Client: The target is a VRR-NUC domain-containing protein: MIRQYLAVRGIESVHVPNGAVLAGDSKARGQQMNTLKGQGLKLGFPDLIAFAPKGQIGFIEVKSESGRVSDDQKACHEWLIVLGHKVSVCRSIEDVAETLEAWGWA

The starting nanobody, numbered sequentially along its chain, is: EVQLVESGGGVVQPGGSLRLSCAASGFTFSDYIMYWYRQAAGIERELIATISDGGRRAYVDSVKGRFTISRDNSENTMYLQMNSLRAEDTGLYYCARDDGYYYRLKYWGQGTLVTVSS

In silico complex, binder last:
Amino acid sequence: MIRQYLAVRGIESVHVPNGAVLAGDSKARGQQMNTLKGQGLKLGFPDLIAFAPKGQIGFIEVKSESGRVSDDQKACHEWLIVLGHKVSVCRSIEDVAETLEAWGWA
Amino acid sequence: EVQLVESGGGVVQPGGSLRLSCAASGFTFSDYIMYWYRQAAGIERELIATISDGGRRAYVDSVKGRFTISRDNSENTMYLQMNSLRAEDTGLYYCARDDGYYYRLKYWGQGTLVTVSS
């Protein structure tokens, strides 16, 4: 729904695959997670990267109405914002519309 | 009603210091991430610093080592200690509260003016 709305507005988006499926017991899963972090996995990274004309990008965390932002997500979002990047948490099409306006993309 | 009121702005010489305050009311202050922004004439508002509900602080590079953000949850007040002020720090300083959607700021104060004049 959100990616579809962005597309109608001429904004391409890329989904970041945050949900790695880890196998085995807790020791094996811990080793797999360490390997992924060594390869560049960033815990809490936003779900979507949105691309607008003139080289503009933004990061969107997609949540259900009741979904909570995790501590890993909060830290990552803060890191991106301090670097000057556009980040928003969106729970609805209305949130996306407000975000685009705040970003100056509407 | 959410209200944010900045104070502590004024005229100061380069190298001087100021301490800004943001008095908050109408919400549970301790639950929210709070921000300081500034705006120079003809420029968009820029982020200066953020302080999380848990007290974690972060700064943009241009103010690191010179500015310190803090909060006193018992007084519903956020502060910005500004040291080693420079002419480029001149501007209108705003506090802001997250609207519950992280990083989309809808609640702002009226601003307090800081002038660094040689």

Consultant: All structures and binding effects discussed here are computed predictions, not measurements.

Client: If the binder's p.Arg104Val variant were built, would it beat the starting design?

Consultant: Probably not; it is predicted to fall short. Arg104, in CDR3, forms salt bridges with target Asp95 and Glu98 and hydrogen bonds to Ser88 and the Val89 backbone. The valine variant cannot be placed reliably. Losing positive charge beside that acidic patch is a plausible cost, and the start remains the parent.

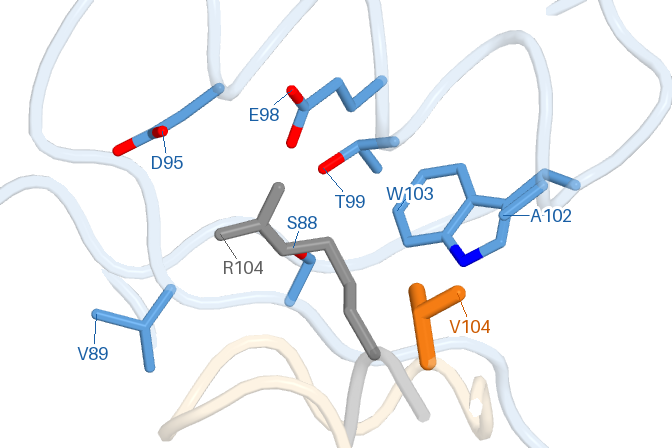
The p.Arg104Val swap, old side chain gray and new orange, with target residues including Asp95 and Glu98 in blue. Throughout, dashed lines are the polar contacts of just the one model drawn; the discussion ignores those that don't recur across predictions.

Client: Is the binder improved by p.Thr50His?

Consultant: It appears not; predicted binding worsens. Thr50, in CDR2, rests against target Glu78, while histidine leaves the binding arrangement uncertain. Its ring may be too bulky for that spot.

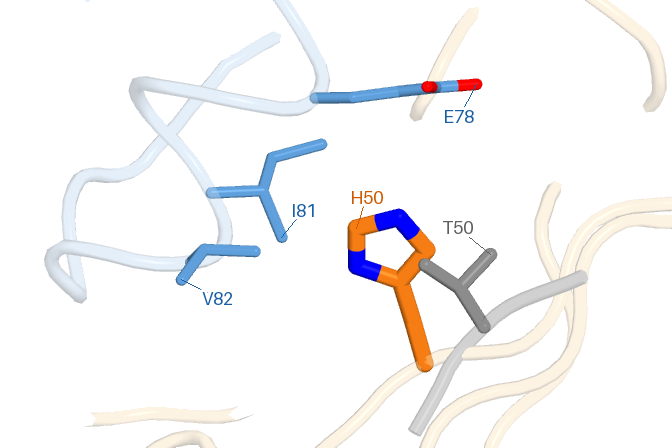
The p.Thr50His swap with target Glu78, Ile81 and Val82.

Client: Is p.Ala58Tyr favourable or unfavourable for binding?

Consultant: Unfavourable, by prediction. Ala58, also in CDR2, sets its methyl group against Glu78 on a target helix. No dependable pose emerges with tyrosine, so crowding by the much larger side chain is only an inference.

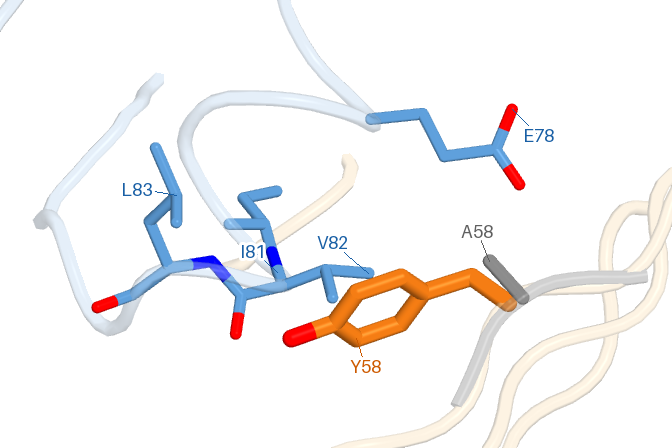
The p.Ala58Tyr variant laid onto the parent's pose, with target Glu78, Ile81 and Val82.

Client: Is p.Tyr102Trp with p.Arg104Tyr an improvement or a regression over the parent?

Consultant: A large predicted regression. In CDR3, Tyr102 lies against target Val69, Lys74 and Val89 and hydrogen bonds to Lys74, while binder Arg104 pairs with the acidic patch. The variant's contacts are uncertain. It both adds bulk and removes a charge, and the loss cannot be divided between the swaps.

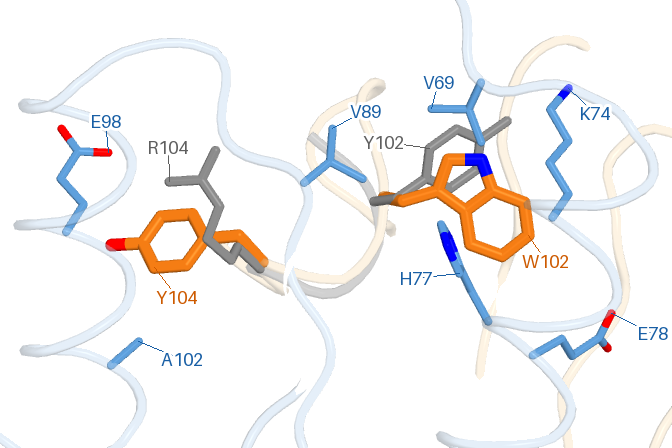
The p.Tyr102Trp and p.Arg104Tyr swaps with target Lys74, Val89 and Glu98.

Client: How does p.Tyr103Arg alter the interaction with the target?

Consultant: The modelled interaction is diminished. Tyr103, in CDR3, nestles against target His77, Ile81 and Val87. Arginine yields no trustworthy placement, perhaps because its charged tip suits this largely nonpolar surface poorly.

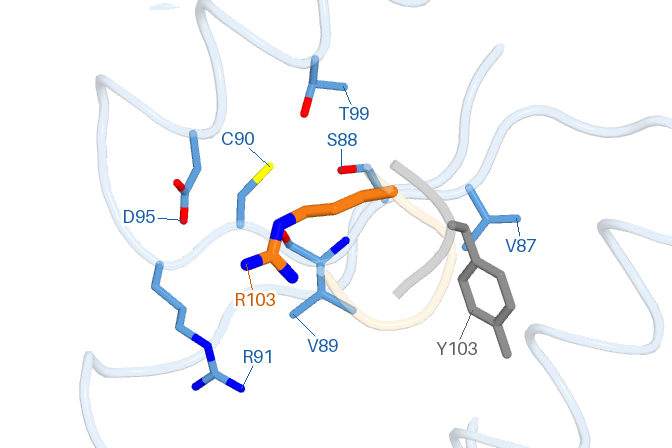
The p.Tyr103Arg variant laid onto the parent's pose, with target Val87, Ser88 and Asp95.

Client: Would a p.Arg104Lys variant bind better than the parent?

Consultant: Probably not; it is expected to bind less well. Lysine keeps the charge, but its contacts cannot be assigned with confidence. Arginine's broad guanidinium group may be better at combining salt bridges to target Asp95 and Glu98 with hydrogen bonds to the nearby strand. Charge alone seems insufficient at this position.

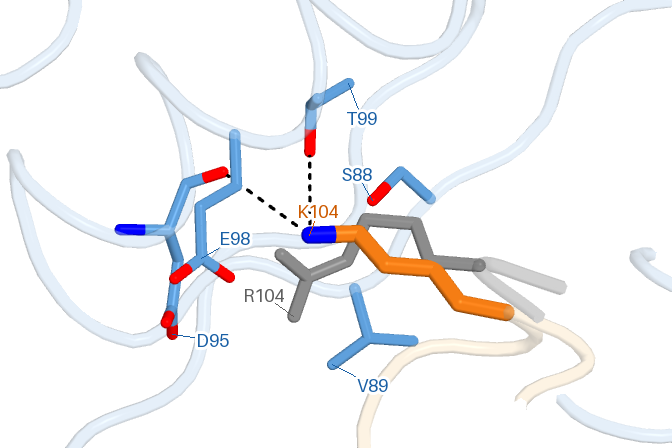
The p.Arg104Lys swap with target Ser88, Val89, Asp95 and Glu98.

Client: Does p.Tyr103Thr improve the binder?

Consultant: It appears not; predicted binding is about the same, so the parent stays. Threonine keeps the contact with target Ile81, gives up the ring's packing against His77 and Val87, and hydrogen bonds to the Val87 backbone. That bond may offset the smaller contact surface.

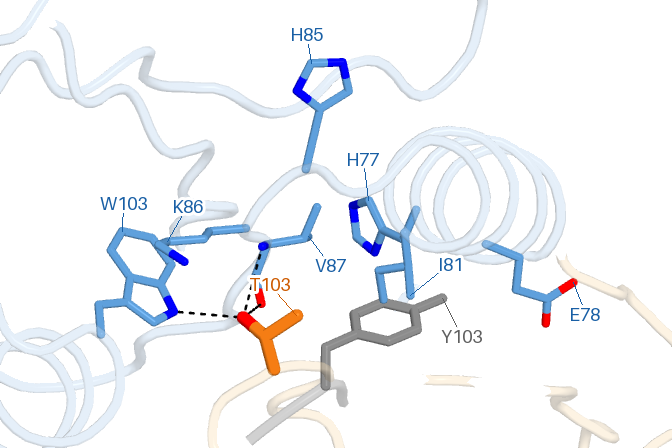
The p.Tyr103Thr swap with target His77, Ile81 and Val87.

Client: Would you call p.Asp53Ile favourable or unfavourable?

Consultant: Unfavourable, as computed. Asp53, in CDR2, only grazes target Lys74, and the isoleucine variant has no clear binding position. So faint a contact explains little, although aspartate could offer longer-range attraction to the lysine that isoleucine lacks.

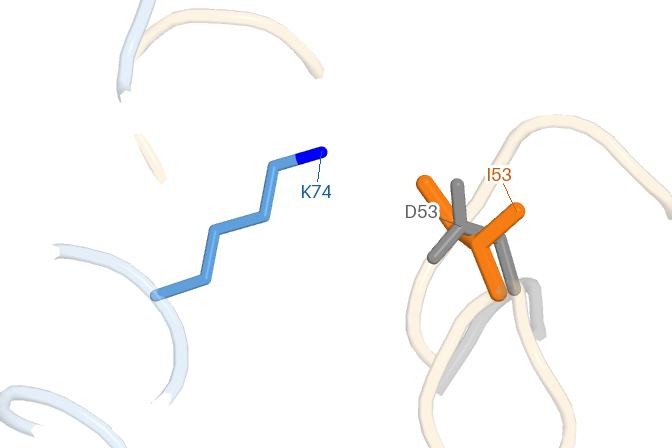
The p.Asp53Ile variant laid onto the parent's pose, with target Lys74.

Client: For binding, is p.Tyr102Leu an improvement or a regression?

Consultant: A predicted improvement, and it becomes the parent. Leu102 still touches target Val89 and gains a backbone hydrogen bond to Ser88, while tyrosine's contacts with Val69 and Lys74 disappear. Binder Thr50 also leaves target Glu78. A smaller side chain may let CDR3 sit more comfortably along the target strand.

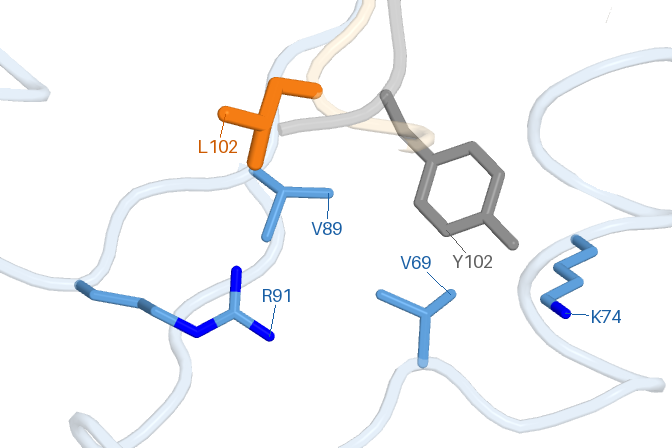
The p.Tyr102Leu swap with target Val69, Lys74 and Val89.

Client: On this new parent, what does p.Arg104Val do to the interaction?

Consultant: It leaves the predicted interaction essentially unaltered and is not carried forward. Arginine's salt bridges to target Asp95 and Glu98 and its hydrogen bonds give way to nonpolar contact with target Ala102. Elsewhere, binder Asp53 gains a salt bridge to target Lys74, binder Ala58 meets target Val82, and binder Leu102 shifts from target Val89 to Asp95. These adjustments may balance the losses.

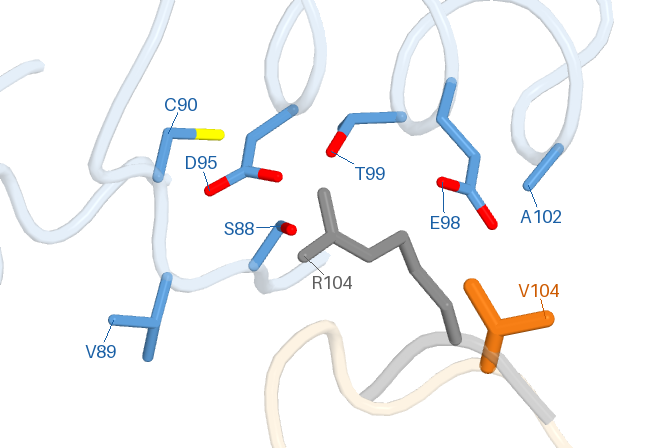
The p.Arg104Val swap with target Asp95, Glu98 and Ala102.

Client: Assuming a p.Ser52Thr variant were made, would it outdo the parent?

Consultant: Probably not; it is predicted to fall far short. Ser52, in CDR2, has no consistent contact with the target, and the variant cannot be positioned reliably, so the contacts do not explain this. Threonine's extra methyl group might disturb the loop's shape.

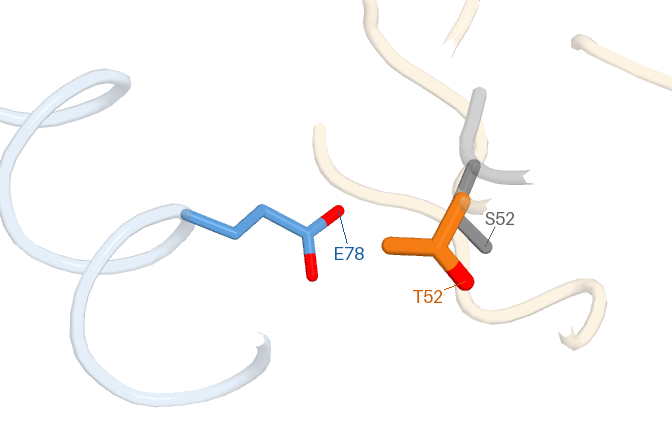
The p.Ser52Thr swap with target Glu78.

Client: Is the binder any better with p.Tyr103Gly?

Consultant: It appears not; computed binding worsens sharply. In this parent, Tyr103 hydrogen bonds to target His77 and lies across His77, Ile81 and the strand from Val87 to Val89. Glycine gives no credible pose. Removing the side chain probably empties that space and loosens CDR3.

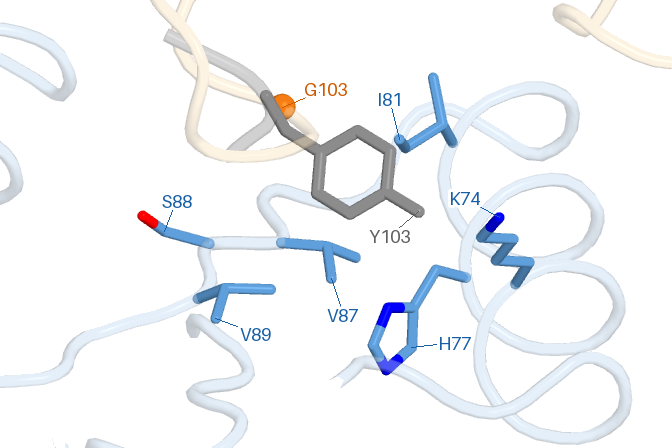
The p.Tyr103Gly swap with target His77, Ile81 and Val87 to Val89.

Client: Taken together, are p.Ile33Leu and p.Leu102Lys favourable or unfavourable?

Consultant: Favourable in the predictions, and both enter the parent. In CDR1, Leu33 reaches target Glu78, whereas isoleucine has no lasting contact. Binder Lys102 forms a salt bridge with target Asp95 and a backbone-to-backbone hydrogen bond with Val89. Binder Asp53 and Arg56 also engage target Lys74, and binder Ala58 meets target Val82, while binder Arg104 loses some contact with target Asp95. Lysine seems well matched to the acidic patch, but neither swap can be credited alone.

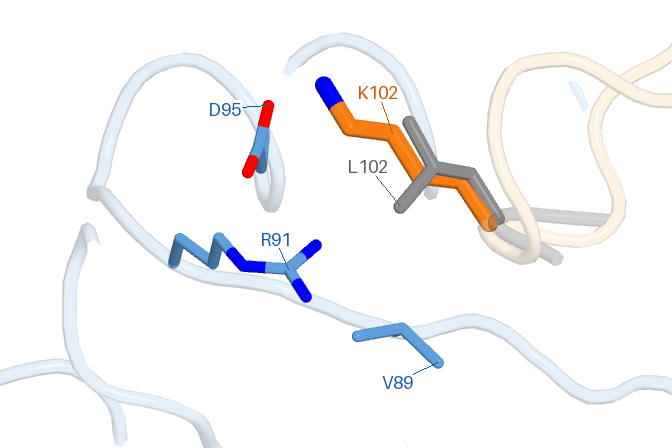
The p.Leu102Lys swap with target Val89, Arg91 and Asp95.

Client: Against that parent, is p.Tyr103Val a step forward or back?

Consultant: A large step back in predicted binding. No convincing arrangement replaces tyrosine's contacts with target His77, Ile81 and the strand. Valine resembles the threonine tolerated earlier in shape but has no hydroxyl, which suggests that hydrogen bonding matters here alongside packing. The parents differ, however, so the comparison is imperfect.

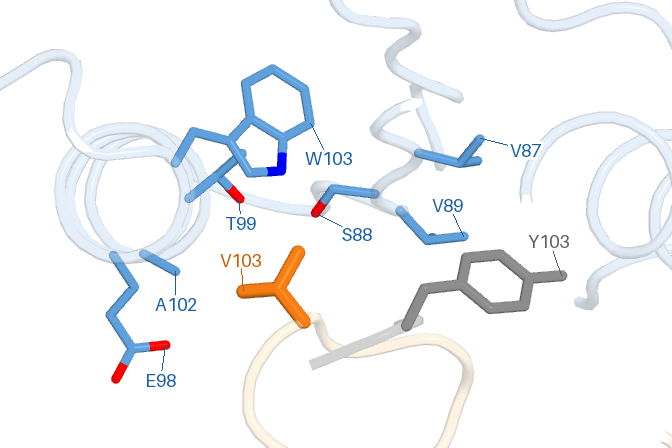
The p.Tyr103Val swap with target Val87, Ser88 and Val89.

Client: How does p.Tyr103Met change the interaction?

Consultant: The interaction is expected to weaken. Methionine still reaches target His77, Ile81, Val87 and Ser88, but loses the His77 hydrogen bond and the Val89 contact. A long, flexible nonpolar chain apparently does only part of tyrosine's job, and the parent keeps Tyr103.

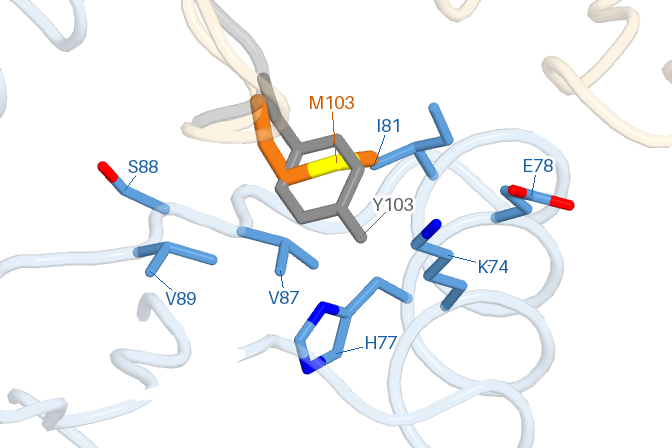
The p.Tyr103Met swap with target His77, Ile81, Val87 and Ser88.

Client: With Leu33 and Lys102 in the binder, would p.Arg104Val beat the parent?

Consultant: Most likely, yes; predicted binding improves, and this becomes the parent. Val104 touches target Ala102, replacing arginine's salt bridges and hydrogen bonds. Binder Tyr101 leaves target Lys74, settles against Val89 and Arg91, and hydrogen bonds to Asp95. Binder Asp53 loses its salt bridge, and binder Tyr103 its contact with target Val89.

The same swap is thus harmful, neutral or helpful depending on the parent. A reasonable inference is that Lys102 now serves the acidic patch, making arginine dispensable and letting CDR3 fit differently.

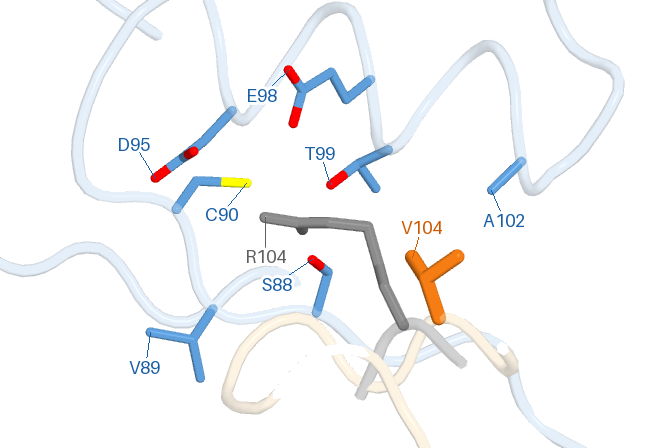
The p.Arg104Val swap with target Val89, Asp95, Glu98 and Ala102.

Client: Is this binder improved by p.Gly100Lys?

Consultant: It appears not; predicted binding is far worse, so glycine stays. Neither residue makes a stable target contact from this CDR3 position. However, neighbouring Tyr101 loses its hold on target Val89 and Asp95, even as binder Asp53 regains its salt bridge to target Lys74. Glycine may permit a backbone bend that positions Tyr101.

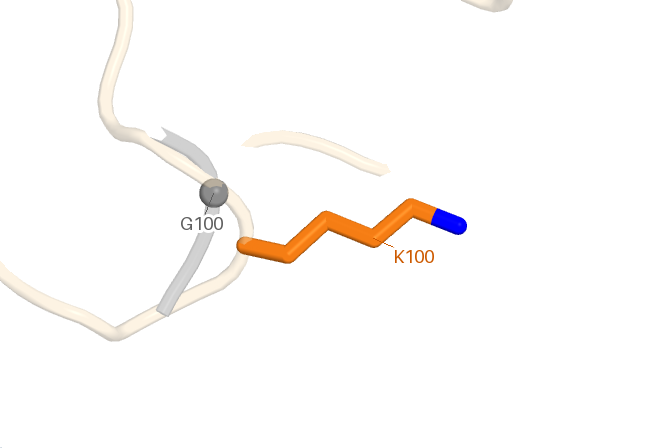
The p.Gly100Lys swap, with no target residue near enough to be drawn.

Client: Which design ranks best overall?

Consultant: The one carrying p.Ile33Leu, p.Tyr102Lys and p.Arg104Val relative to the start. It is predicted to bind far better than the starting design, with a confidently modelled interface. Its sequence is: EVQLVESGGGVVQPGGSLRLSCAASGFTFSDYLMYWYRQAAGIERELIATISDGGRRAYVDSVKGRFTISRDNSENTMYLQMNSLRAEDTGLYYCARDDGYKYVLKYWGQGTLVTVSS

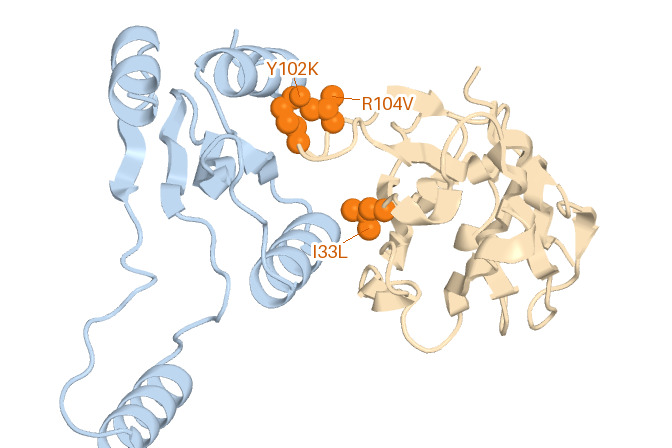
The whole final complex, target pale blue and binder pale orange, with side chains that differ from the start as orange spheres.

Client: What does this target want from a binder?

Consultant: The predictions favour a CDR3 lying along the target's Val87 to Val89 strand and reaching the helices beside it. Binder Tyr101 covers target Val89 and Arg91 and hydrogen bonds to Asp95. Binder position 103 does best with packing plus a hydrogen bond, as tyrosine provides against target His77 and Ile81. A positive charge is favoured facing target Asp95 and Glu98, and with binder Lys102 supplying it, small nonpolar Val104 suits target Ala102.

The target helix bearing Glu78 offers the other main surface. Binder Arg56 forms a salt bridge with that glutamate and binder Leu33 rests against it. The binder's nonpolar Leu47, Ala58 and Val60 gather around target Val82, with Leu47 also reaching target Ile81.

On the binder, the predictions argue against bulky rings at 50 and 58, isoleucine at 53, and glycine, valine, methionine or arginine at 103. They also favour keeping Ser52 and Gly100, although neither steadily touches the target, and judging position 104 together with its neighbours.